# Mutating a minibinder against UPF0301 protein ENS88_07665

The surface this binder covers is a short helical stretch and its neighbouring loops, near the C-terminal end of UPF0301 protein ENS88_07665 from a Limisphaerales bacterium. The binder has 65 residues in three helices. All structures and binding outcomes here come from computation, not measurement.

Target sequence: MAKKQKIPKSLKGYLLIDSGILGGSFFERTVVLICEHNSDGAFGLILNKPSPHRVGELTTISLPEEVMNELVYIGGPVQPQALTYLYTTPPSEPGNVLENLSVGHTLEELEEIAASNTAGRRLKLFAGYSGWAPNQLELELKRKYWLILPATIDLVFEIPAEDLWAMALRRRGDWRSILLSYTPPEVYWN

Starting binder: SEFERYMRIIEEFLERFEKALDEGNMEEYEKALDEFKEFLDENIADNPELMREIFEAAMELLDSR

Co-folded model of the target and the binder:
Amino acid sequence: MAKKQKIPKSLKGYLLIDSGILGGSFFERTVVLICEHNSDGAFGLILNKPSPHRVGELTTISLPEEVMNELVYIGGPVQPQALTYLYTTPPSEPGNVLENLSVGHTLEELEEIAASNTAGRRLKLFAGYSGWAPNQLELELKRKYWLILPATIDLVFEIPAEDLWAMALRRRGDWRSILLSYTPPEVYWN
Amino acid sequence: SEFERYMRIIEEFLERFEKALDEGNMEEYEKALDEFKEFLDENIADNPELMREIFEAAMELLDSR
Repeated sequence: MAKKQKIPKSLKGYLLIDSGILGGSFFERTVVLICEHNSDGAFGLILNKPSPHRVGELTTISLPEEVMNELVYIGGPVQPQALTYLYTTPPSEPGNVLENLSVGHTLEELEEIAASNTAGRRLKLFAGYSGWAPNQLELELKRKYWLILPATIDLVFEIPAEDLWAMALRRRGDWRSILLSYTPPEVYWN
Repeated sequence: SEFERYMRIIEEFLERFEKALDEGNMEEYEKALDEFKEFLDENIADNPELMREIFEAAMELLDSR
């Protein structure tokens, strides 16, 4: 009951939420969407670490103006120039992360998605990514580095970056997560 | 002290949560959670150093069990 969280065999489509012990690290107060998780390791994108750059500053392909004006997020410390994007998919096109959510990696696919621009489609772009070697994510979960939560479209696209960590914790609904959500960031030197 | 008073109140909430979960009484669990949120908002949320001290003490207490 007040026991350790039940861990599914694959965390694809889950959020990892800093459990409050990653202070001082790159992942302090982050929320990470796991896009792939299998015996070869895991791949994820930090959802709440915006960069100072907008999409239009980083690509030469023609994209709608509202996309060009979106912030680029820092998906993680690996390959900081690699571009990855998340987008919503309709029921007729099951996603590769969740049934309604896909991750993409090529500029050709991005251009097609942006050009087709279905009403209500959401799109978010990332520079760099987060990677785990085989068994590494499982060990980090055993060490309680992360709390987990099934991802939803609103958590991926709608909640402001500065609010996401606390909101994800409150969405978990257990008392430990709620108490944690009230703690201040560790890094304020002044 | 104010810290000791708040810790005592929080320990009472922890006991309510544990009892509700042990009994499978989710209605009481949710009620206790709402009251806990109210307590934190009303008494502690404006004092981040106190909140950090309370969080660390509460987690240490549970980890030592």

Mutations are always in the binder. Each variant is built on, and compared with, the best design so far, called the reference.

## F55Y

With F55Y, is the binder predicted to hold the target more firmly? Yes, more firmly. On helix 3, Tyr55 lies against the target's Leu179, Leu180 and Thr183, just as phenylalanine does, and binder Pro48 gains a contact with target Tyr188. The added hydroxyl shows no hydrogen bond to the target, so the contacts only partly explain the gain. This variant becomes the reference.

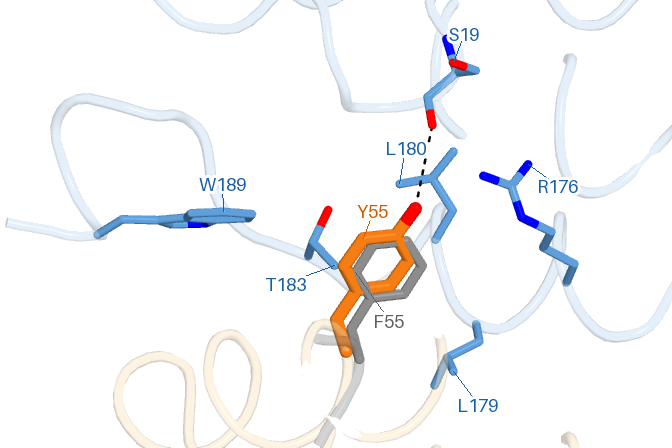
F55Y beside Leu179, Leu180 and Thr183, with the old side chain gray, the new one orange and target residues blue. These views use one predicted model apiece and draw its polar contacts as dashes; some don't hold up in repeat predictions, and the text doesn't count them.

## D22I and Y29K

Is the D22I/Y29K variant predicted to bind better or worse than the reference? Worse. Position 22 has no steady target contact either way. On helix 2, Tyr29 hydrogen-bonds to the backbone of target Trp175, whereas lysine only grazes Gly173. A new salt bridge from binder Asp63 to target Arg176 evidently does not compensate.

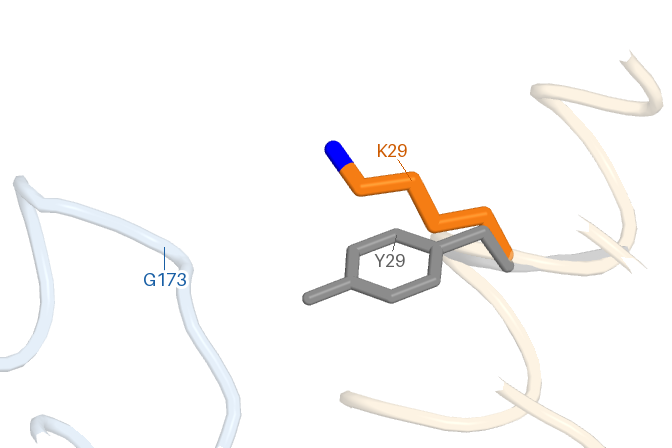
Y29K near target Gly173, with the old binder laid onto the new pose.

## L33Y and F36Y

Should we expect L33Y with F36Y to leave binding intact, or change it? Change it, much for the worse. In the reference, these helix 2 residues cover the target's Trp175, Ile178 and Leu179. The variant has no reliable pose; extra bulk and hydroxyls may fit poorly against this nonpolar patch.

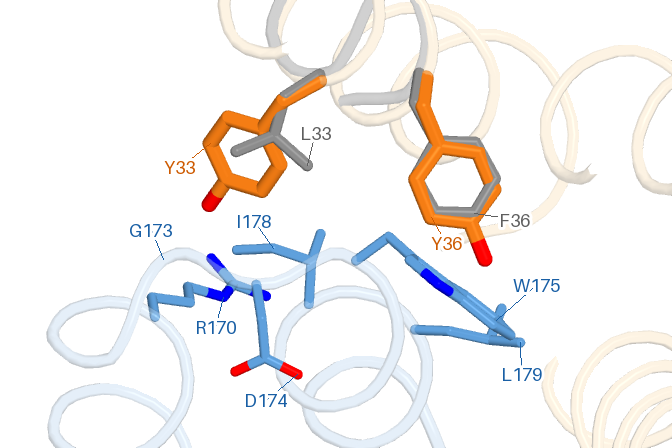
L33Y and F36Y, laid onto the earlier pose, near target Trp175, Ile178 and Leu179.

## L33K

How does L33K alter predicted recognition of the target? Recognition worsens. Leu33 rests on the target's Trp175 and Ile178, and with lysine the binder cannot be placed confidently. A charge is probably unwelcome between these hydrophobic side chains.

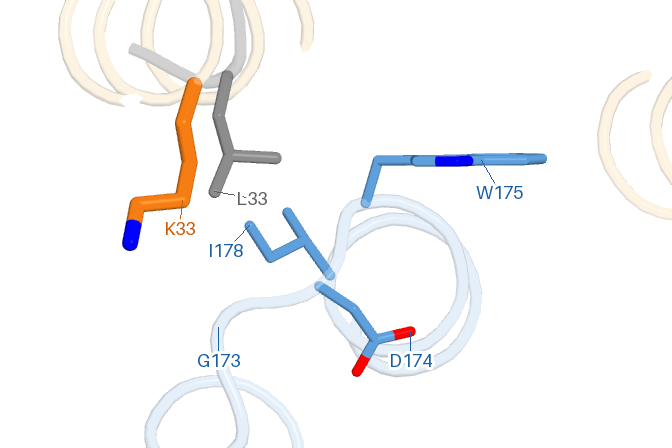
L33K near target Trp175 and Ile178.

## F17D and R52K

True or false: with F17D and R52K, the binder is predicted to bind less well than the reference? False; it binds about as well. On helix 1, Asp17 keeps phenylalanine's contact with target Trp175 and adds a hydrogen bond to it. Lys52, like arginine, touches target Trp189, and also bonds to its backbone. These gains may offset losses elsewhere, including binder Tyr29's hydrogen bond. Neither mutation is kept.

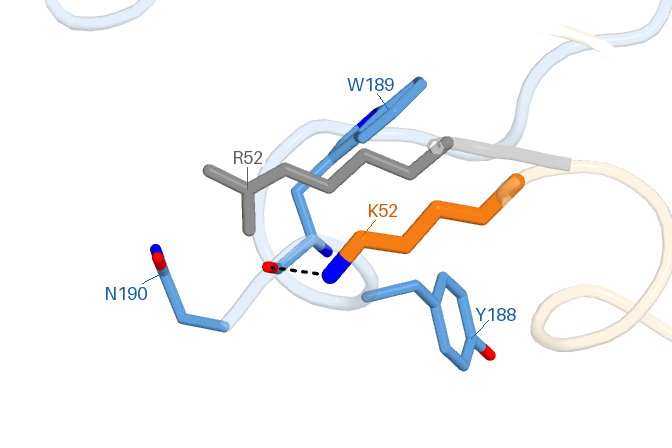
R52K near target Tyr188, Trp189 and Asn190.

## L40F and A45R

What is the predicted binding outcome of L40F with A45R? Severely impaired binding. Leu40 on helix 2 meets the target's Leu179 and Tyr182, and Ala45, in the following loop, also meets Tyr182. Both replacements are larger and may crowd that tyrosine, though no dependable pose emerges to show it.

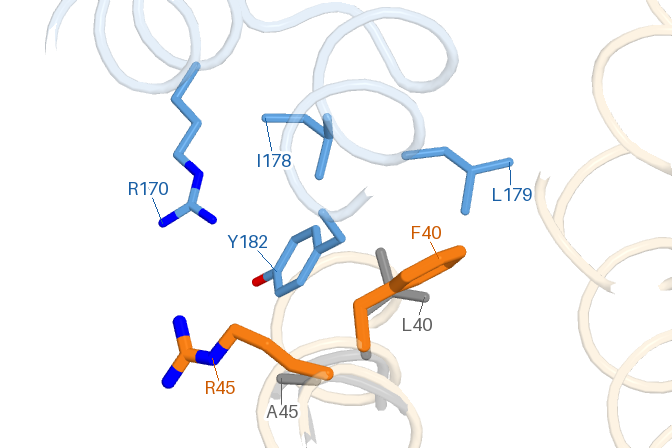
L40F and A45R, laid onto the earlier pose, near target Leu179 and Tyr182.

## K37Y and Y55F

Given K37Y and Y55F, would the modelled binder grip more firmly? No, less firmly, and its placement becomes uncertain. Lys37 on helix 2 normally lies against target Ile178, perhaps through its flexible carbon chain. Y55F undoes the earlier gain, so the decline need not come from Tyr37.

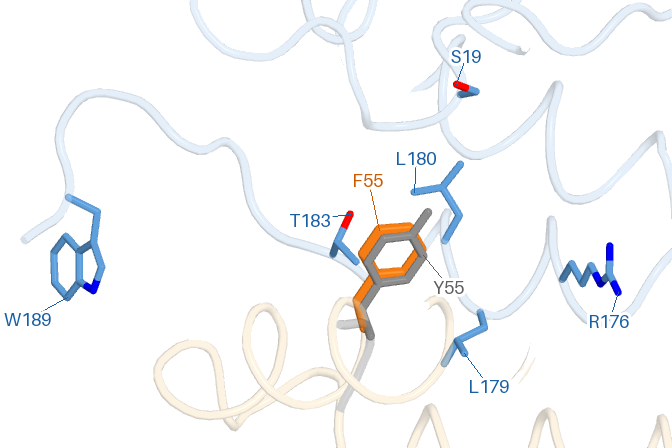
Y55F near target Leu179, Leu180 and Thr183.

## R52F and I54M

Does the R52F/I54M variant bind better or worse in the prediction? Worse than the reference. On helix 3, Arg52 touches target Trp189, while Ile54 has no steady target contact. Phenylalanine might seem a natural partner for tryptophan, but without a trustworthy pose the cause of the loss stays open.

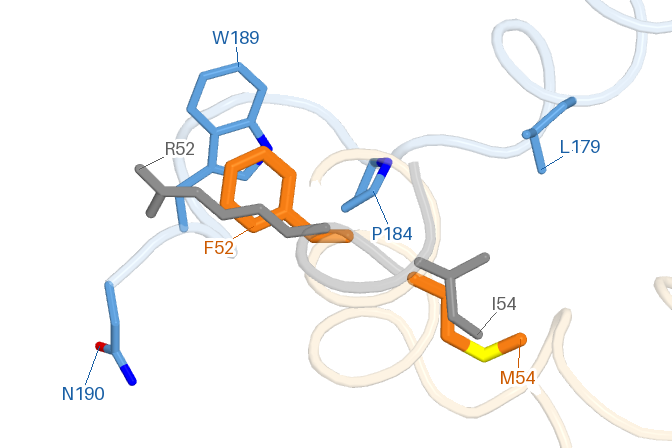
R52F and I54M near target Leu179, Pro184 and Trp189.

## L21T and L62G

Should L21T with L62G be expected to preserve binding, or change it? Change it, greatly for the better. Position 21 makes no steady target contact before or after. Near the end of helix 3, Leu62 leans on the target's Trp175 and Arg176; glycine instead offers Arg176 a backbone hydrogen bond, and binder Asp63 forms a salt bridge with it. Removing the side chain may let the arginine approach, although neither mutation is tested alone. Both enter the reference.

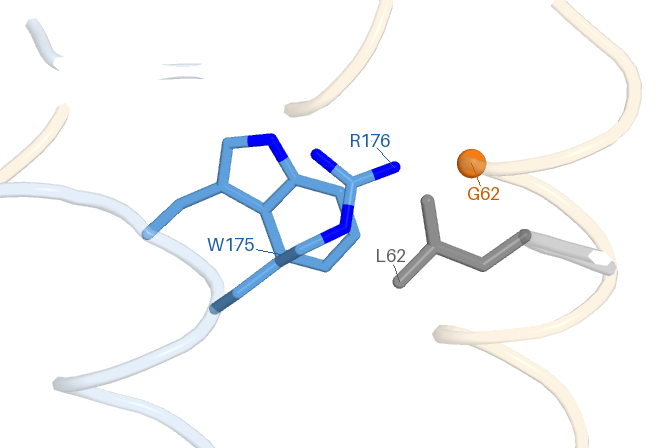
L62G beside target Trp175 and Arg176.

## R52K and Y55M

How do R52K and Y55M affect modelled recognition? Recognition worsens. Lys52 still touches target Trp189, and Met55 still reaches Leu179, Leu180 and Thr183, but the binder's Pro48, Met51 and Met59 each lose a contact. Since R52K appears earlier in a neutral pair, the missing ring is the likelier cause.

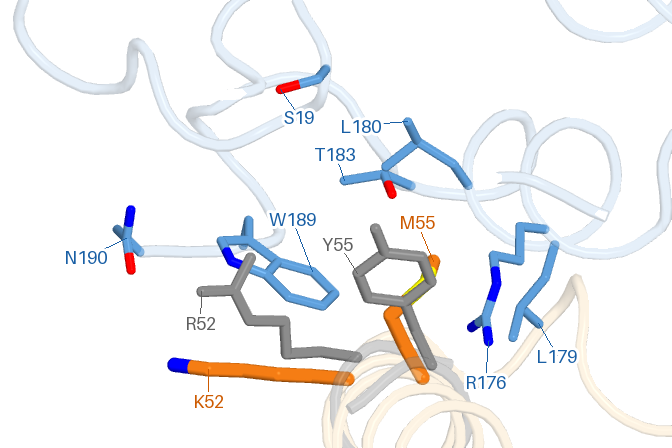
Y55M and R52K near target Leu179, Leu180, Thr183 and Trp189.

## Y29A and M51V

True or false: with Y29A and M51V, predicted binding falls below the reference? True, far below. Ala29 loses the hydrogen bond to target Trp175. On helix 3, Met51 touches the target's Leu179 and Tyr182, whereas the shorter, branched valine touches Tyr182 and Thr183. Binder Phe36 also loses Leu179, and the Asp63 salt bridge disappears, suggesting a wider disturbance.

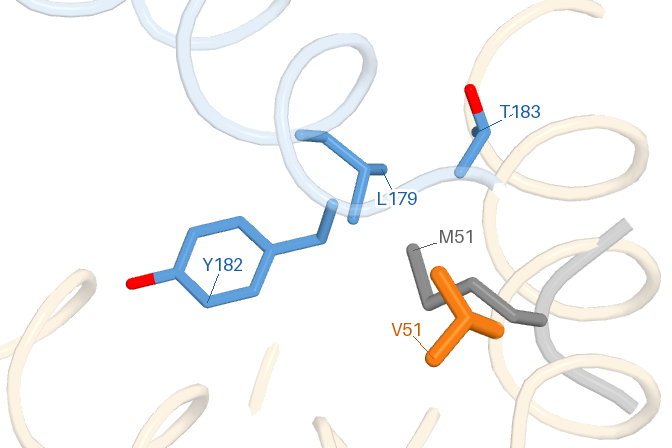
M51V near target Leu179, Tyr182 and Thr183.

## Y29D and L33I

What outcome is computed for Y29D with L33I? Essentially unchanged binding. Asp29 trades the hydrogen bond to target Trp175 for one to the backbone of target Met1. Ile33 loses Gly173 but stays on Trp175 and Ile178, consistent with a preference for aliphatic side chains here. The reference stands.

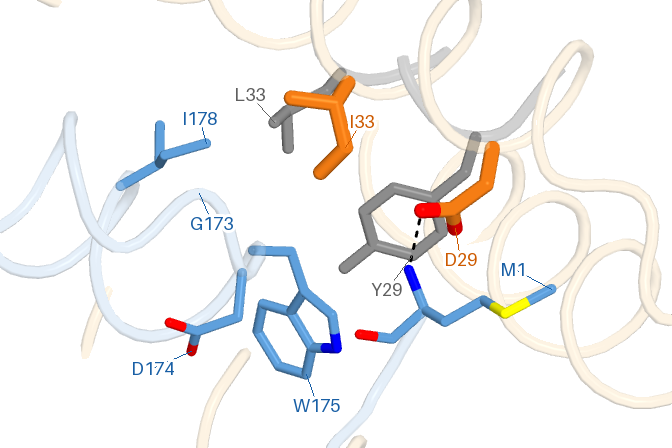
L33I and Y29D near target Met1, Trp175 and Ile178.

## M51P and R52F

With M51P and R52F, is a firmer hold predicted? No, a weaker one. Pro51 leaves target Leu179 and only brushes Tyr182, Thr183 and Pro184, while Phe52 keeps the Trp189 contact. Proline may distort helix 3, but R52F occurs in both this and an earlier weakened variant, so either could be responsible.

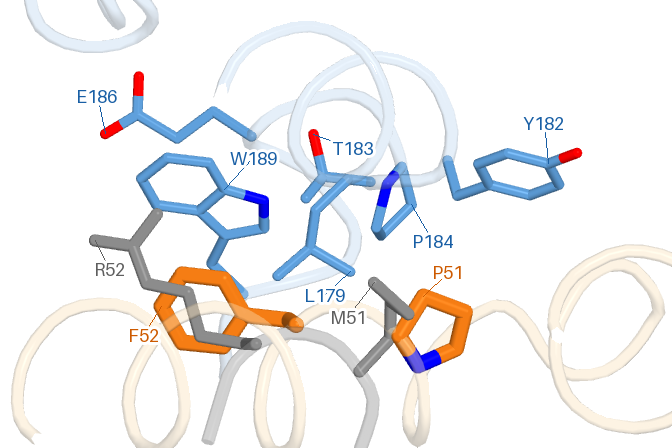
M51P and R52F near target Leu179, Tyr182 and Trp189.

## R52K and Y55D

Would the R52K/Y55D variant be expected to bind better or worse? Far worse than the reference, with no credible pose. This differs from R52K/Y55M only at position 55, which points to aspartate for the steeper fall. A short, charged side chain is probably a poor cover for the target's Leu179 and Leu180.

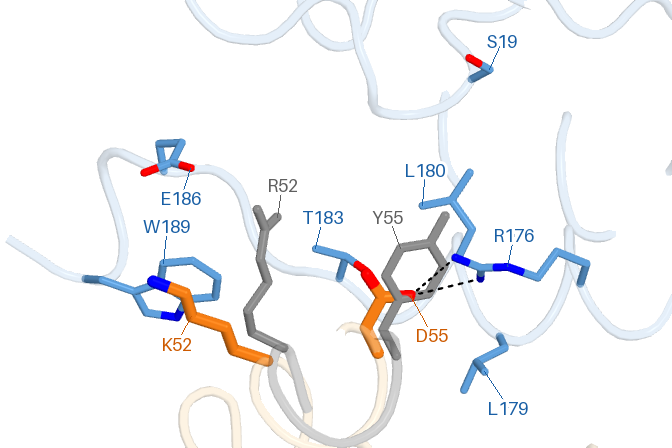
Y55D and R52K near target Leu179, Leu180, Thr183 and Trp189.

## T21E and M51A

Should we expect T21E with M51A to change binding? No, it stays about the same. Glu21 merely skims target Lys3. Ala51 keeps Tyr182 but loses Leu179, which binder Ile54 now touches, perhaps filling in. Neither mutation is carried forward.

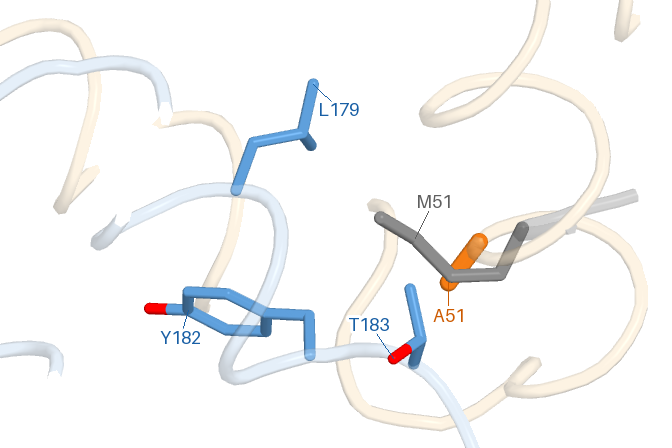
M51A, from the T21E/M51A variant, near target Leu179, Tyr182 and Thr183.

## M51A

How does M51A alone alter predicted recognition? Recognition is about unchanged, so the reference stays. Alanine only grazes the target's Tyr182 and Thr183, and binder Tyr29 loses its hydrogen bond. Methionine's reach thus seems dispensable, and shortening alone cannot explain the valine and proline variants. Alanine's better fit to a helix may matter, as may their companion mutations.

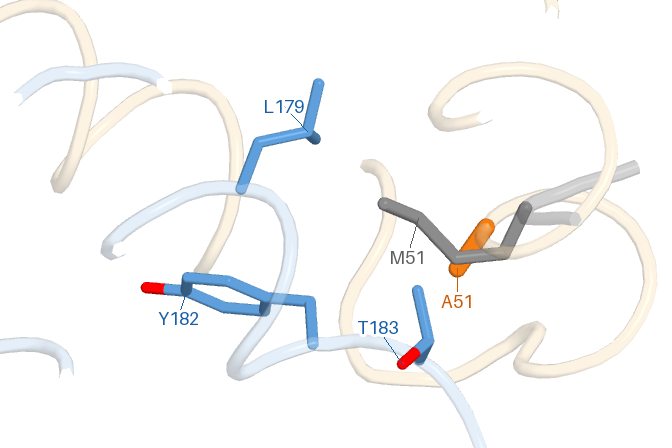
M51A near target Leu179, Tyr182 and Thr183.

## M26D and F36L

True or false: with M26D and F36L, the binder is predicted to bind less well? False; it binds better. Position 26 on helix 2 has no steady target contact either way. Leu36 gives up phenylalanine's contact with target Trp175 but keeps Ile178 and Leu179, and binder Tyr29 gains Asp174. The smaller side chain may seat helix 2 more comfortably, though the credit cannot be divided. Both mutations are kept.

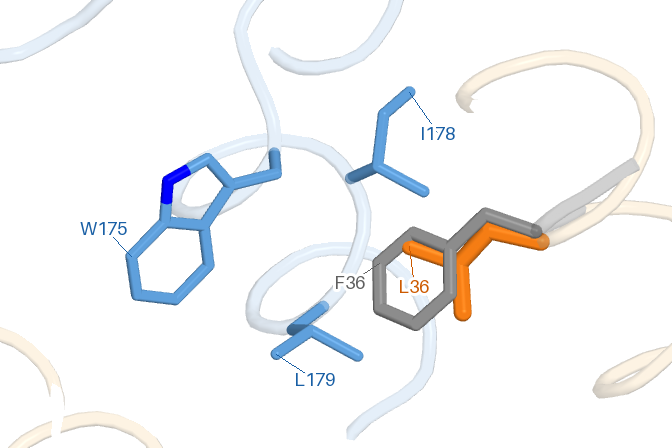
F36L near target Trp175, Ile178 and Leu179.

## The final design and the target's preferences

The best design carries L21T, M26D, F36L, F55Y and L62G. It is predicted to bind far better than the start, with a confidently modelled interface.

Final binder: SEFERYMRIIEEFLERFEKATDEGNDEEYEKALDELKEFLDENIADNPELMREIYEAAMELGDSR

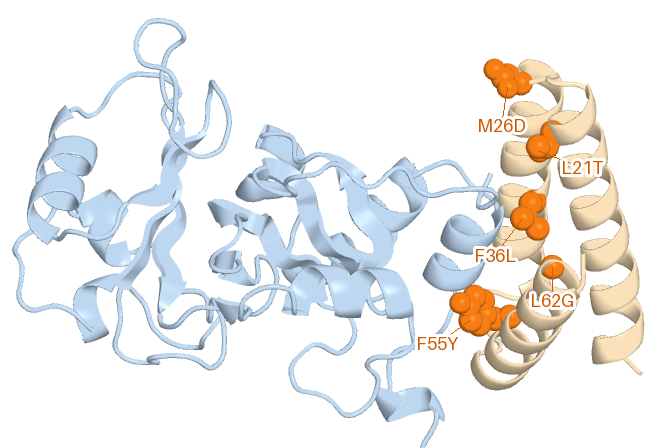
The final complex, with the target pale blue, the binder pale orange and side chains that differ from the start as orange spheres.

The predictions favor a hydrophobic cover for the target's Trp175, Ile178, Leu179 and Leu180: leucine or isoleucine at binder position 33, leucine at 36 and 40, and tyrosine at 55, supported by Leu14, Phe17 and Met59.

Around that cover, they favor polar partners: binder Asp41 bonding to target Tyr182, Gly62 and Asp63 engaging target Arg176, and tyrosine or possibly aspartate at 29 reaching the target's backbone. Position 51 accepts methionine or alanine.

They disfavor lysine at 33 and aspartate or methionine at 55. On evidence from paired mutations only, they also argue against tyrosines at 33 and 36, added bulk at 40 and 45, lysine or alanine at 29, valine or proline at 51, and phenylalanine at 52.